The target, an oxidoreductase-like domain-containing protein from Gammaproteobacteria: MRQLIDQIRTQIPFDLSEEERCGESCHGCSGKLLIYLESELDEWEAKLDQGVVPGFADLSRLAGKARKIATVLRRNGLMPEEAQA

The starting binder, an antibody Fv: VH: QVQLQESGAELMKPGASVKLSCKTSGYSYPNSFMEWLKQRPGHGLEWVGEINLYSNSTKYNEKFKGRATFTADTSSNMAYMQLSSLTTEDSAIYYCARLEVSFSPQKSYWGQGTSVTVSS VL: DIVMTQSPSSLSVSAGEKVTLSCKSSQSLSDNEINYNRLAWYQQKPGQAPKLLIYGASTRASGVPDRFTGSGSGTDFTLTISSVQAEDLAVYYCQNLYSTPLTFGAGTKLELK

The two are predicted to dock like this:
Amino acid sequence: MRQLIDQIRTQIPFDLSEEERCGESCHGCSGKLLIYLESELDEWEAKLDQGVVPGFADLSRLAGKARKIATVLRRNGLMPEEAQA
Amino acid sequence: QVQLQESGAELMKPGASVKLSCKTSGYSYPNSFMEWLKQRPGHGLEWVGEINLYSNSTKYNEKFKGRATFTADTSSNMAYMQLSSLTTEDSAIYYCARLEVSFSPQKSYWGQGTSVTVSS
Amino acid sequence: DIVMTQSPSSLSVSAGEKVTLSCKSSQSLSDNEINYNRLAWYQQKPGQAPKLLIYGASTRASGVPDRFTGSGSGTDFTLTISSVQAEDLAVYYCQNLYSTPLTFGAGTKLELK
Repeated sequence: MRQLIDQIRTQIPFDLSEEERCGESCHGCSGKLLIYLESELDEWEAKLDQGVVPGFADLSRLAGKARKIATVLRRNGLMPEEAQA
Repeated sequence: QVQLQESGAELMKPGASVKLSCKTSGYSYPNSFMEWLKQRPGHGLEWVGEINLYSNSTKYNEKFKGRATFTADTSSNMAYMQLSSLTTEDSAIYYCARLEVSFSPQKSYWGQGTSVTVSS
Repeated sequence: DIVMTQSPSSLSVSAGEKVTLSCKSSQSLSDNEINYNRLAWYQQKPGQAPKLLIYGASTRASGVPDRFTGSGSGTDFTLTISSVQAEDLAVYYCQNLYSTPLTFGAGTKLELK
């Protein structure tokens, strides 16, 4: 779980300013999605510090949410397009 | 490449215990799980539970808790499922599946299945 | 436990036809904030182990052809095969990935005429 959180924090632009998150060309979802995803990561870090042991469903859920949010951020021009596989 | 090889067919009597093995290769990723599934004719697939191959943390379906035990040996690349107090309802094909979770697209690999027959 | 209901139980079609398989859950598999749906689809060919096709309701697993499309949200989900091929003869299962136990549907058997 911590490795997954680290991957997400590295790839998702949580450090965007309020103006970058919510500019007039931005869809209204990006700022809320970034706040939501960051709160999910912080919650898991707190659970891990308390000794909670995540299962496959927990990791798959977090990874899936992060990928879905990244898709929205790319559409809004807040992340670079992914290289083709 | 992740490759899974399951142990051979088992013929068991009621009340016995069986230990199934699943050989996997090339795992060192902390977010790797071994899932165990049961498939009976006419009942579809049933989730037995999982083990984290790195930490050995386990989660069980309540229907099997107390009878199913998962272990993993990283030195031999083996995962095991032991099922105790067997009944004829435990007659099924049992699959192991390795699931890997990352920010990349999810990958899964499956064993060929192990037939367990419990007859009186 | 979340009950997964699949329909139809079996389906017979000609090659090249479009098919639609239904999966319904007894409770929502969606996260409220982002509408992320915790559902997987599997293909099991005769005499083989299941193979992951779709996860997150709509994301294709690695190596899965584009003719397989997952859709739906909440409690109603659909797997669509845009042009059925001979190699698609299999039983298709949906799985709850929302909460343990990670329950499966009874499956839909796809046969070719």

The site is mostly helical. On the target, Gly55, Phe56 and Leu59 form a largely nonpolar patch, which VH meets. The CDR-H3 loop of VH also reaches target Gln7, Gln11, Ala66 and Arg67, while CDR-L1 of VL faces target Tyr36 and the positively charged Arg61, Lys65 and Lys68. Numbering is sequential along each chain, and binder residues are marked VH or VL. All structures and outcomes here are computed from models of the interface rather than measured.

Round 1 puts leucine in place of VH Phe103, and the modelled complex seems about as tightly bound. Both side chains touch target Gln11, Ala66 and Arg67; leucine gains Ile8 but gives up Ala70 and a backbone hydrogen bond to Gln7. Hydrogen bonds from VH Ser104 and Gln106 also go. The aromatic ring appears dispensable, but the starting design remains the running best.

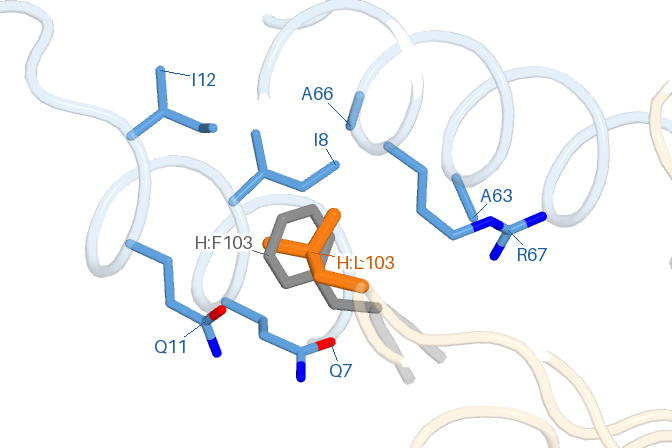
Leucine (orange) in place of VH Phe103 (gray), with target residues in blue, including Gln7, Ile8, Gln11 and Arg67. Throughout, dashed lines are the polar contacts of just the one model drawn; only those that persist from model to model count as bonds in the text.

In round 2, with phenylalanine in place of VH Asn31 and tyrosine in place of VH Lys59, predicted affinity slips. Asparagine had hydrogen-bonded to the backbone of target Met1, and lysine had rested on target Gly55. The variant cannot be placed reliably, so the cause stays open, and both replacements are dropped.

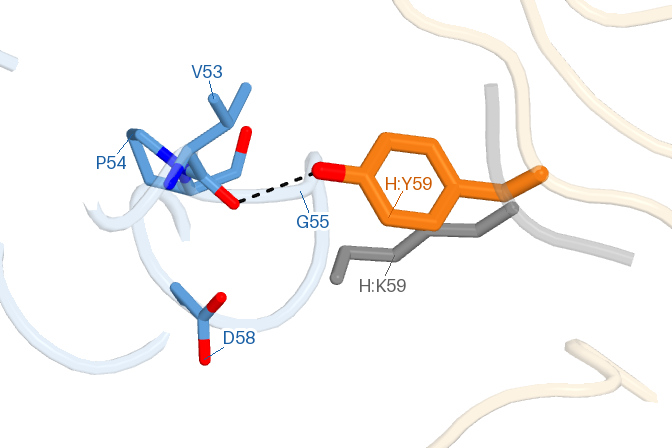
Tyrosine in place of VH Lys59, near target Val53, Pro54 and Gly55.

Round 3 tests glutamate in place of VL Ile34, which in silico looks like a downgrade. Isoleucine had lain against target Tyr36 and Lys65, its backbone bonding to Lys68. An acid might seem suited to those lysines, but the model settles on no dependable arrangement, leaving the loss unexplained. Isoleucine stays.

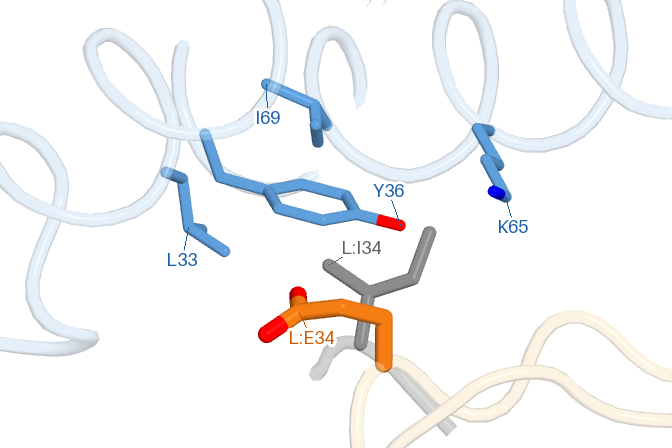
Glutamate in place of VL Ile34, near target Tyr36, Lys65 and Ile69.

Round 4 combines leucine in place of VH Phe103, glutamate in place of VH Pro105 and threonine in place of VL Ile34. Predicted binding is improved, and this becomes the running best. Leucine nestles among target Gln7, Ile8, Gln11 and Ala66, with backbone hydrogen bonds to Gln7 and Arg67. Glutamate adds a backbone bond to Arg67, where proline had no lasting contact, and threonine touches target Lys65, Lys68 and Ile69. Some hydrogen bonds elsewhere are lost. Since leucine alone was neutral, the gain probably needs at least one of its companions.

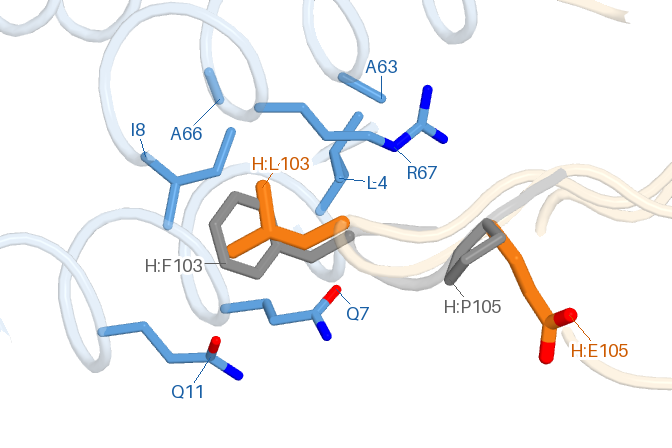
Leucine and glutamate in place of VH Phe103 and Pro105, near target Gln7, Ile8 and Arg67.

For round 5, the model estimates that aspartate in place of VH Asn31 and arginine in place of VH Ser57 leave binding essentially unchanged. Aspartate, shaped like asparagine, keeps the bond to target Met1 and adds contact with Leu59. Arginine touches target Val53, as serine did. Neither is kept.

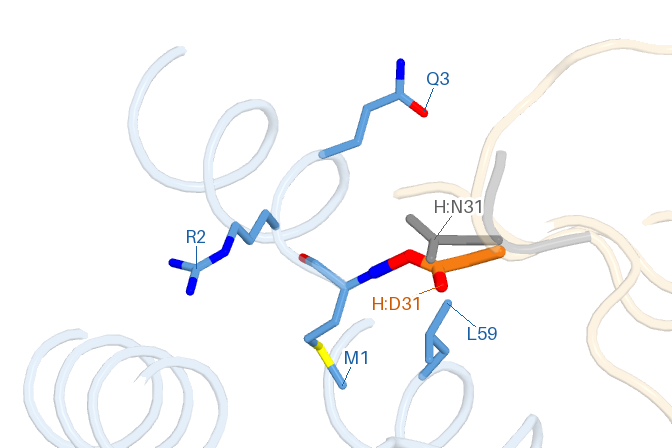
Aspartate in place of VH Asn31, near target Met1, Gln3 and Leu59.

Round 6 brings alanine in place of VH Pro30, arginine in place of VH Asn31 and serine in place of VL Thr34, and the modelled complex seems more loosely bound. Alanine still meets target Gln3, but arginine only grazes it and forfeits the Met1 bond. Serine, lacking threonine's methyl group, holds target Lys65 but loses Lys68 and Ile69. Either loss could matter, and the set is discarded.

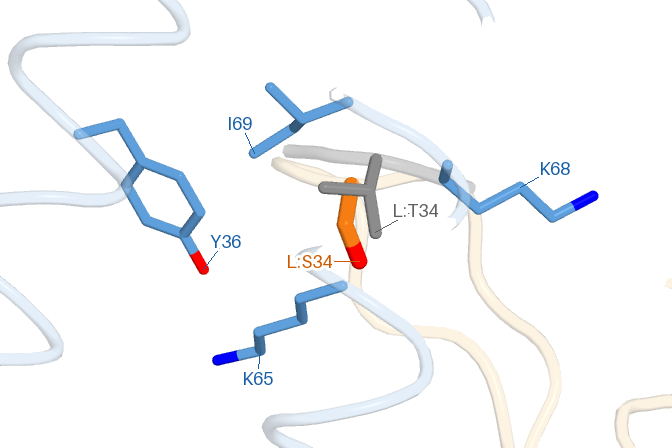
Serine in place of VL Thr34, near target Lys65, Lys68 and Ile69.

In round 7, with methionine in place of VH Leu103, glutamine in place of VL Asp31 and glutamate in place of VL Thr34, predicted affinity is preserved. Methionine keeps leucine's packing, although the backbone bonds from VH 103 and 105 to target Arg67 disappear. Glutamine loses aspartate's salt bridge to target Lys65, while glutamate pairs with both Lys65 and Arg61. The acid has in effect moved along the loop, so glutamate at VL 34 is tolerable in this setting, unlike in round 3. The running best stands.

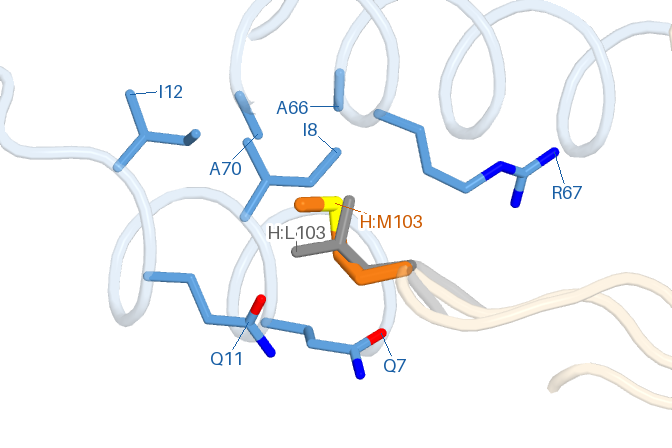
Methionine in place of VH Leu103, near target Gln7, Ile8, Gln11 and Ala66.

Round 8 tests tyrosine in place of both VH Phe33 and VH Glu50, which in silico looks like a large downgrade. Phenylalanine had covered target Gly55, Phe56 and Leu59, and glutamate had hydrogen-bonded to the Phe56 backbone. Added bulk may disrupt that fit, but no trustworthy structure emerges to confirm it. The original pair stays.

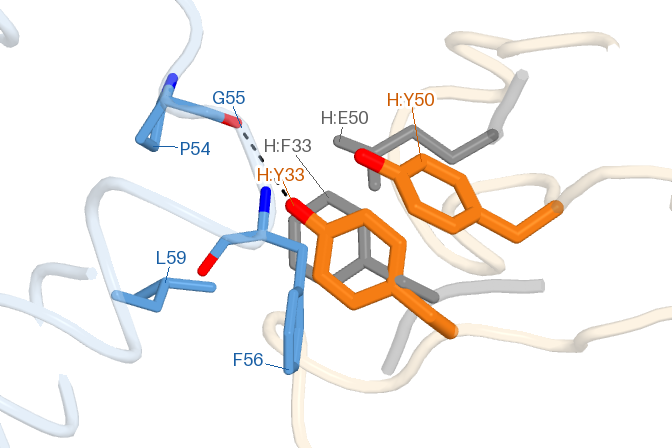
Tyrosines in place of VH Phe33 and Glu50, near target Gly55, Phe56 and Leu59.

Round 9 uses phenylalanine in place of VH Asn31 and proline in place of VH Leu103. Predicted binding is severely impaired, and both are rejected. Phenylalanine touches target Gln3 but cannot make the Met1 bond. Proline, which stiffens the loop and has no backbone NH, reaches target Leu4 but loses Ala66 and the bonds to Gln7 and Arg67. VH Glu105 also releases Arg67, and a new bond to it from VL Tyr36 apparently does not compensate.

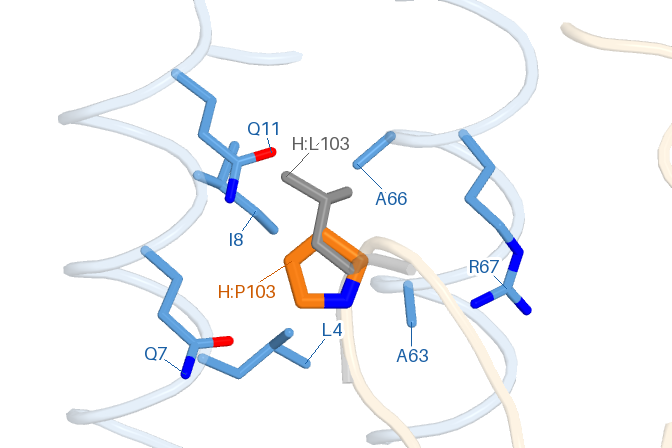
Proline in place of VH Leu103, near target Leu4, Gln7, Ile8 and Arg67.

For round 10, the model estimates that methionine in place of VH Leu99 boosts binding, giving a new running best. Both residues touch target Phe56, but now VH Glu35 joins in and VH Val101 reaches target Ser60, while VL Thr34 leaves target Lys68. The flexible, unbranched methionine plausibly lets its neighbours close more snugly around the ring.

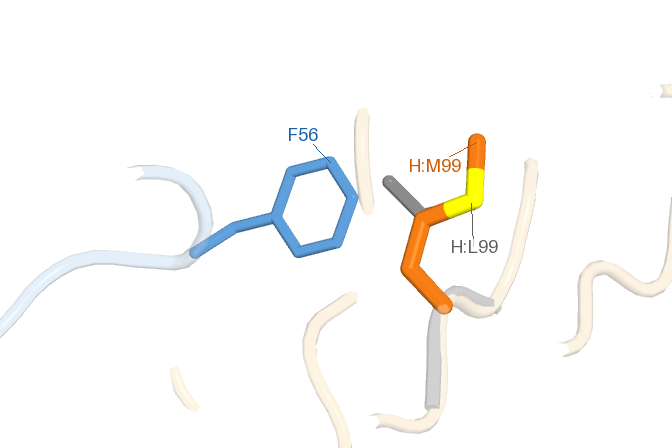
Methionine in place of VH Leu99, beside target Phe56.

Round 11 brings aspartate in place of VH Glu50 and tyrosine in place of VL Asp31, and the modelled complex seems far more loosely bound. The shorter acid may fall short of the target Phe56 backbone, and tyrosine cannot form the salt bridge with target Lys65. With the variant's position uncertain, these remain guesses. Neither replacement is kept.

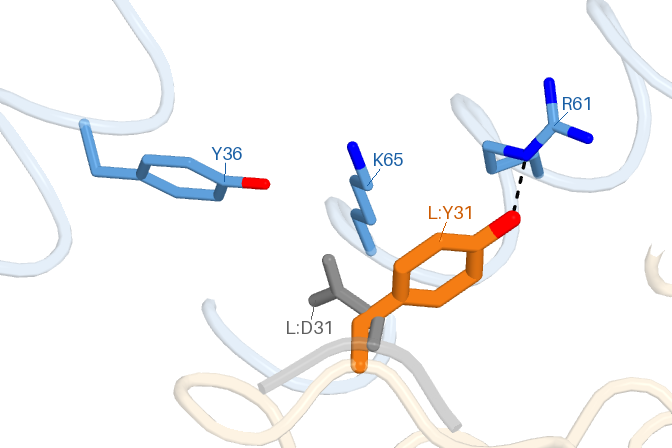
Tyrosine in place of VL Asp31, near target Tyr36, Arg61 and Lys65.

In round 12, with valine in place of VH Leu103 and proline in place of VL Asp31, predicted affinity falls. The shorter valine loses target Ala66 and the backbone bonds to Gln7 and Arg67, and proline makes no lasting contact. VL Glu33 takes over the Lys65 salt bridge, but leaves target Tyr36 and approaches the like-charged target Glu40. The running best is unchanged.

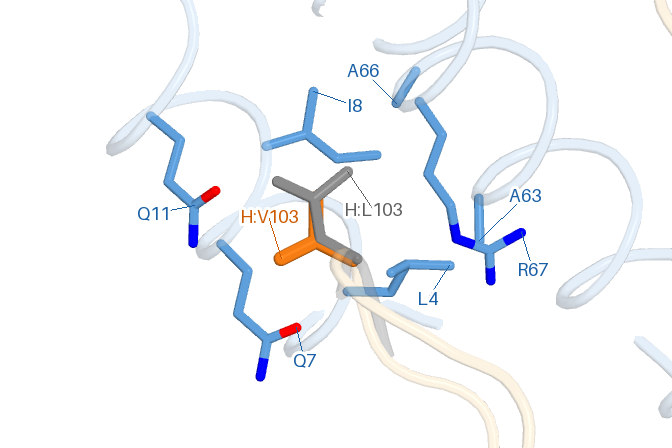
Valine in place of VH Leu103, near target Gln7, Ile8, Gln11 and Ala66.

Round 13 tests leucine in place of VH Glu35, glutamine in place of VH Lys59 and glycine in place of VL Tyr36, which in silico looks like a wash. Leucine still touches target Phe56, but glutamine only brushes Gly55, and glycine gives up most of the contact with Gly64 and Lys68. Meanwhile VL Asp31 switches from target Lys65 to Arg61, and VL Arg38 no longer crowds that arginine. Gains and losses may cancel, and nothing is carried forward.

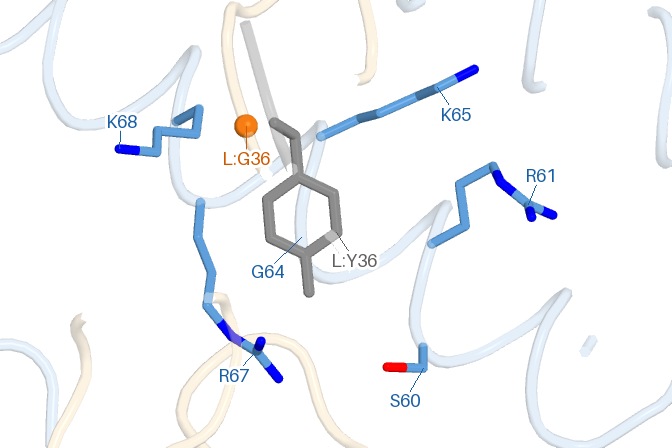
Glycine in place of VL Tyr36, near target Gly64, Lys65 and Lys68.

Round 14 uses serine in place of VL Arg38 and leucine in place of VL Tyr98. Predicted binding is improved, and the pair enters the running best. Arginine had pressed its positive charge against target Arg61, a likely repulsion that the small, neutral serine removes. Leucine makes a backbone hydrogen bond to Arg61, which tyrosine had only skimmed. VL Leu97 also reaches target Phe56, and VL Tyr36 reaches Lys65. The credit cannot be divided between the replacements.

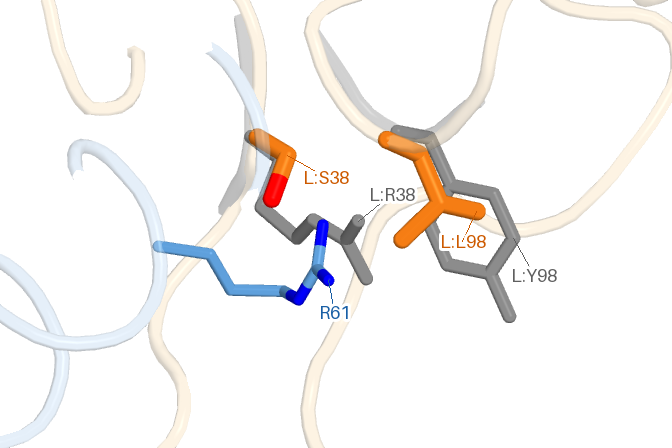
Serine and leucine in place of VL Arg38 and Tyr98, beside target Arg61.

For round 15, the model estimates that valine in place of VH Pro30 and leucine in place of VH Gln106 hardly alter binding. Valine touches target Gln3 as proline did. Leucine retains target Phe56 but cannot make glutamine's hydrogen bond to Ser60, which VH Val101 also leaves. Neither is adopted.

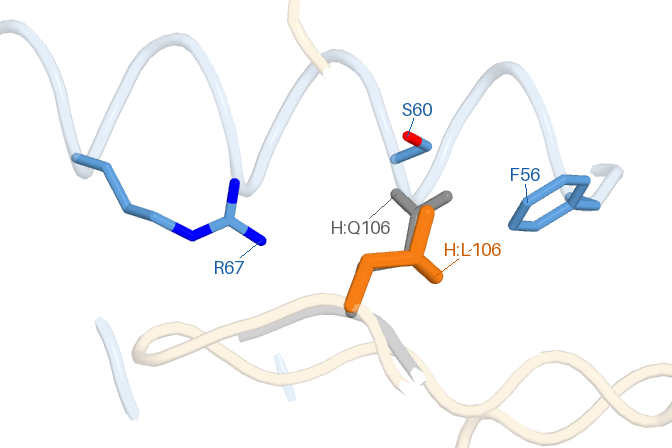
Leucine in place of VH Gln106, near target Phe56, Ser60 and Arg67.

In round 16, with leucine in place of VH Gln106 and proline in place of VL Glu33, the modelled complex seems just as tightly bound. The same contacts with target Ser60 vanish, again suggesting that they contribute little, and proline rests on target Tyr36 as glutamate did. The running best stands.

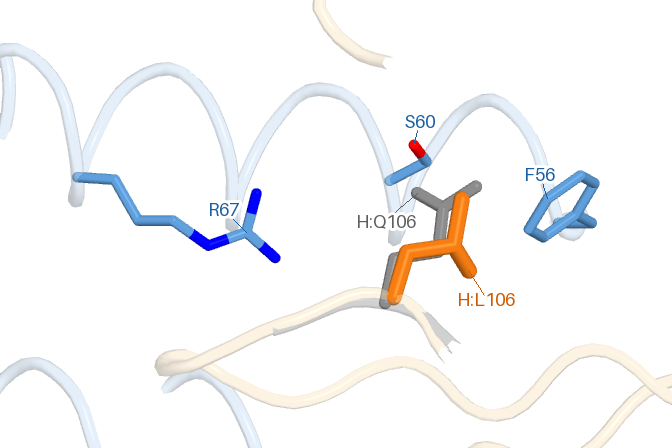
Leucine in place of VH Gln106, beside target Phe56 and Ser60.

The best design overall is that of round 14, carrying VH Met99, Leu103 and Glu105 with VL Thr34, Ser38 and Leu98. It is predicted to bind far better than the start, with a confidently modelled interface.

Its sequence: VH: QVQLQESGAELMKPGASVKLSCKTSGYSYPNSFMEWLKQRPGHGLEWVGEINLYSNSTKYNEKFKGRATFTADTSSNMAYMQLSSLTTEDSAIYYCARMEVSLSEQKSYWGQGTSVTVSS VL: DIVMTQSPSSLSVSAGEKVTLSCKSSQSLSDNETNYNSLAWYQQKPGQAPKLLIYGASTRASGVPDRFTGSGSGTDFTLTISSVQAEDLAVYYCQNLLSTPLTFGAGTKLELK

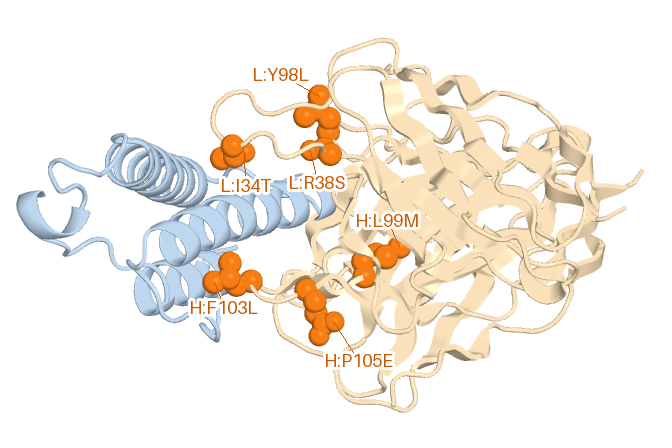
The final complex, with the target pale blue, the binder pale orange and side chains that differ from the start shown as orange spheres.

The predictions favor enclosing target Phe56 with mostly nonpolar side chains, namely VH Phe33, Met99 and Val101 and VL Leu97, while VH Glu50 bonds to its backbone. At VH 103 they favor a sizeable hydrophobic residue (leucine, methionine or phenylalanine) that spans target Gln11 and Ala66, in a loop whose backbone can bond to Gln7 and Arg67. VH 31 suits asparagine or aspartate, for the bond to target Met1. Facing target Arg61 and Lys65, they favor an acid in CDR-L1, such as VL Asp31, along with threonine at VL 34 and the pairing of VL Ser38 and Leu98.

The things to avoid, inferred mostly from combined replacements, are positive charge beside target Arg61, bulky residues at VH 31, proline or valine at VH 103, and disturbing VH Phe33 and Glu50.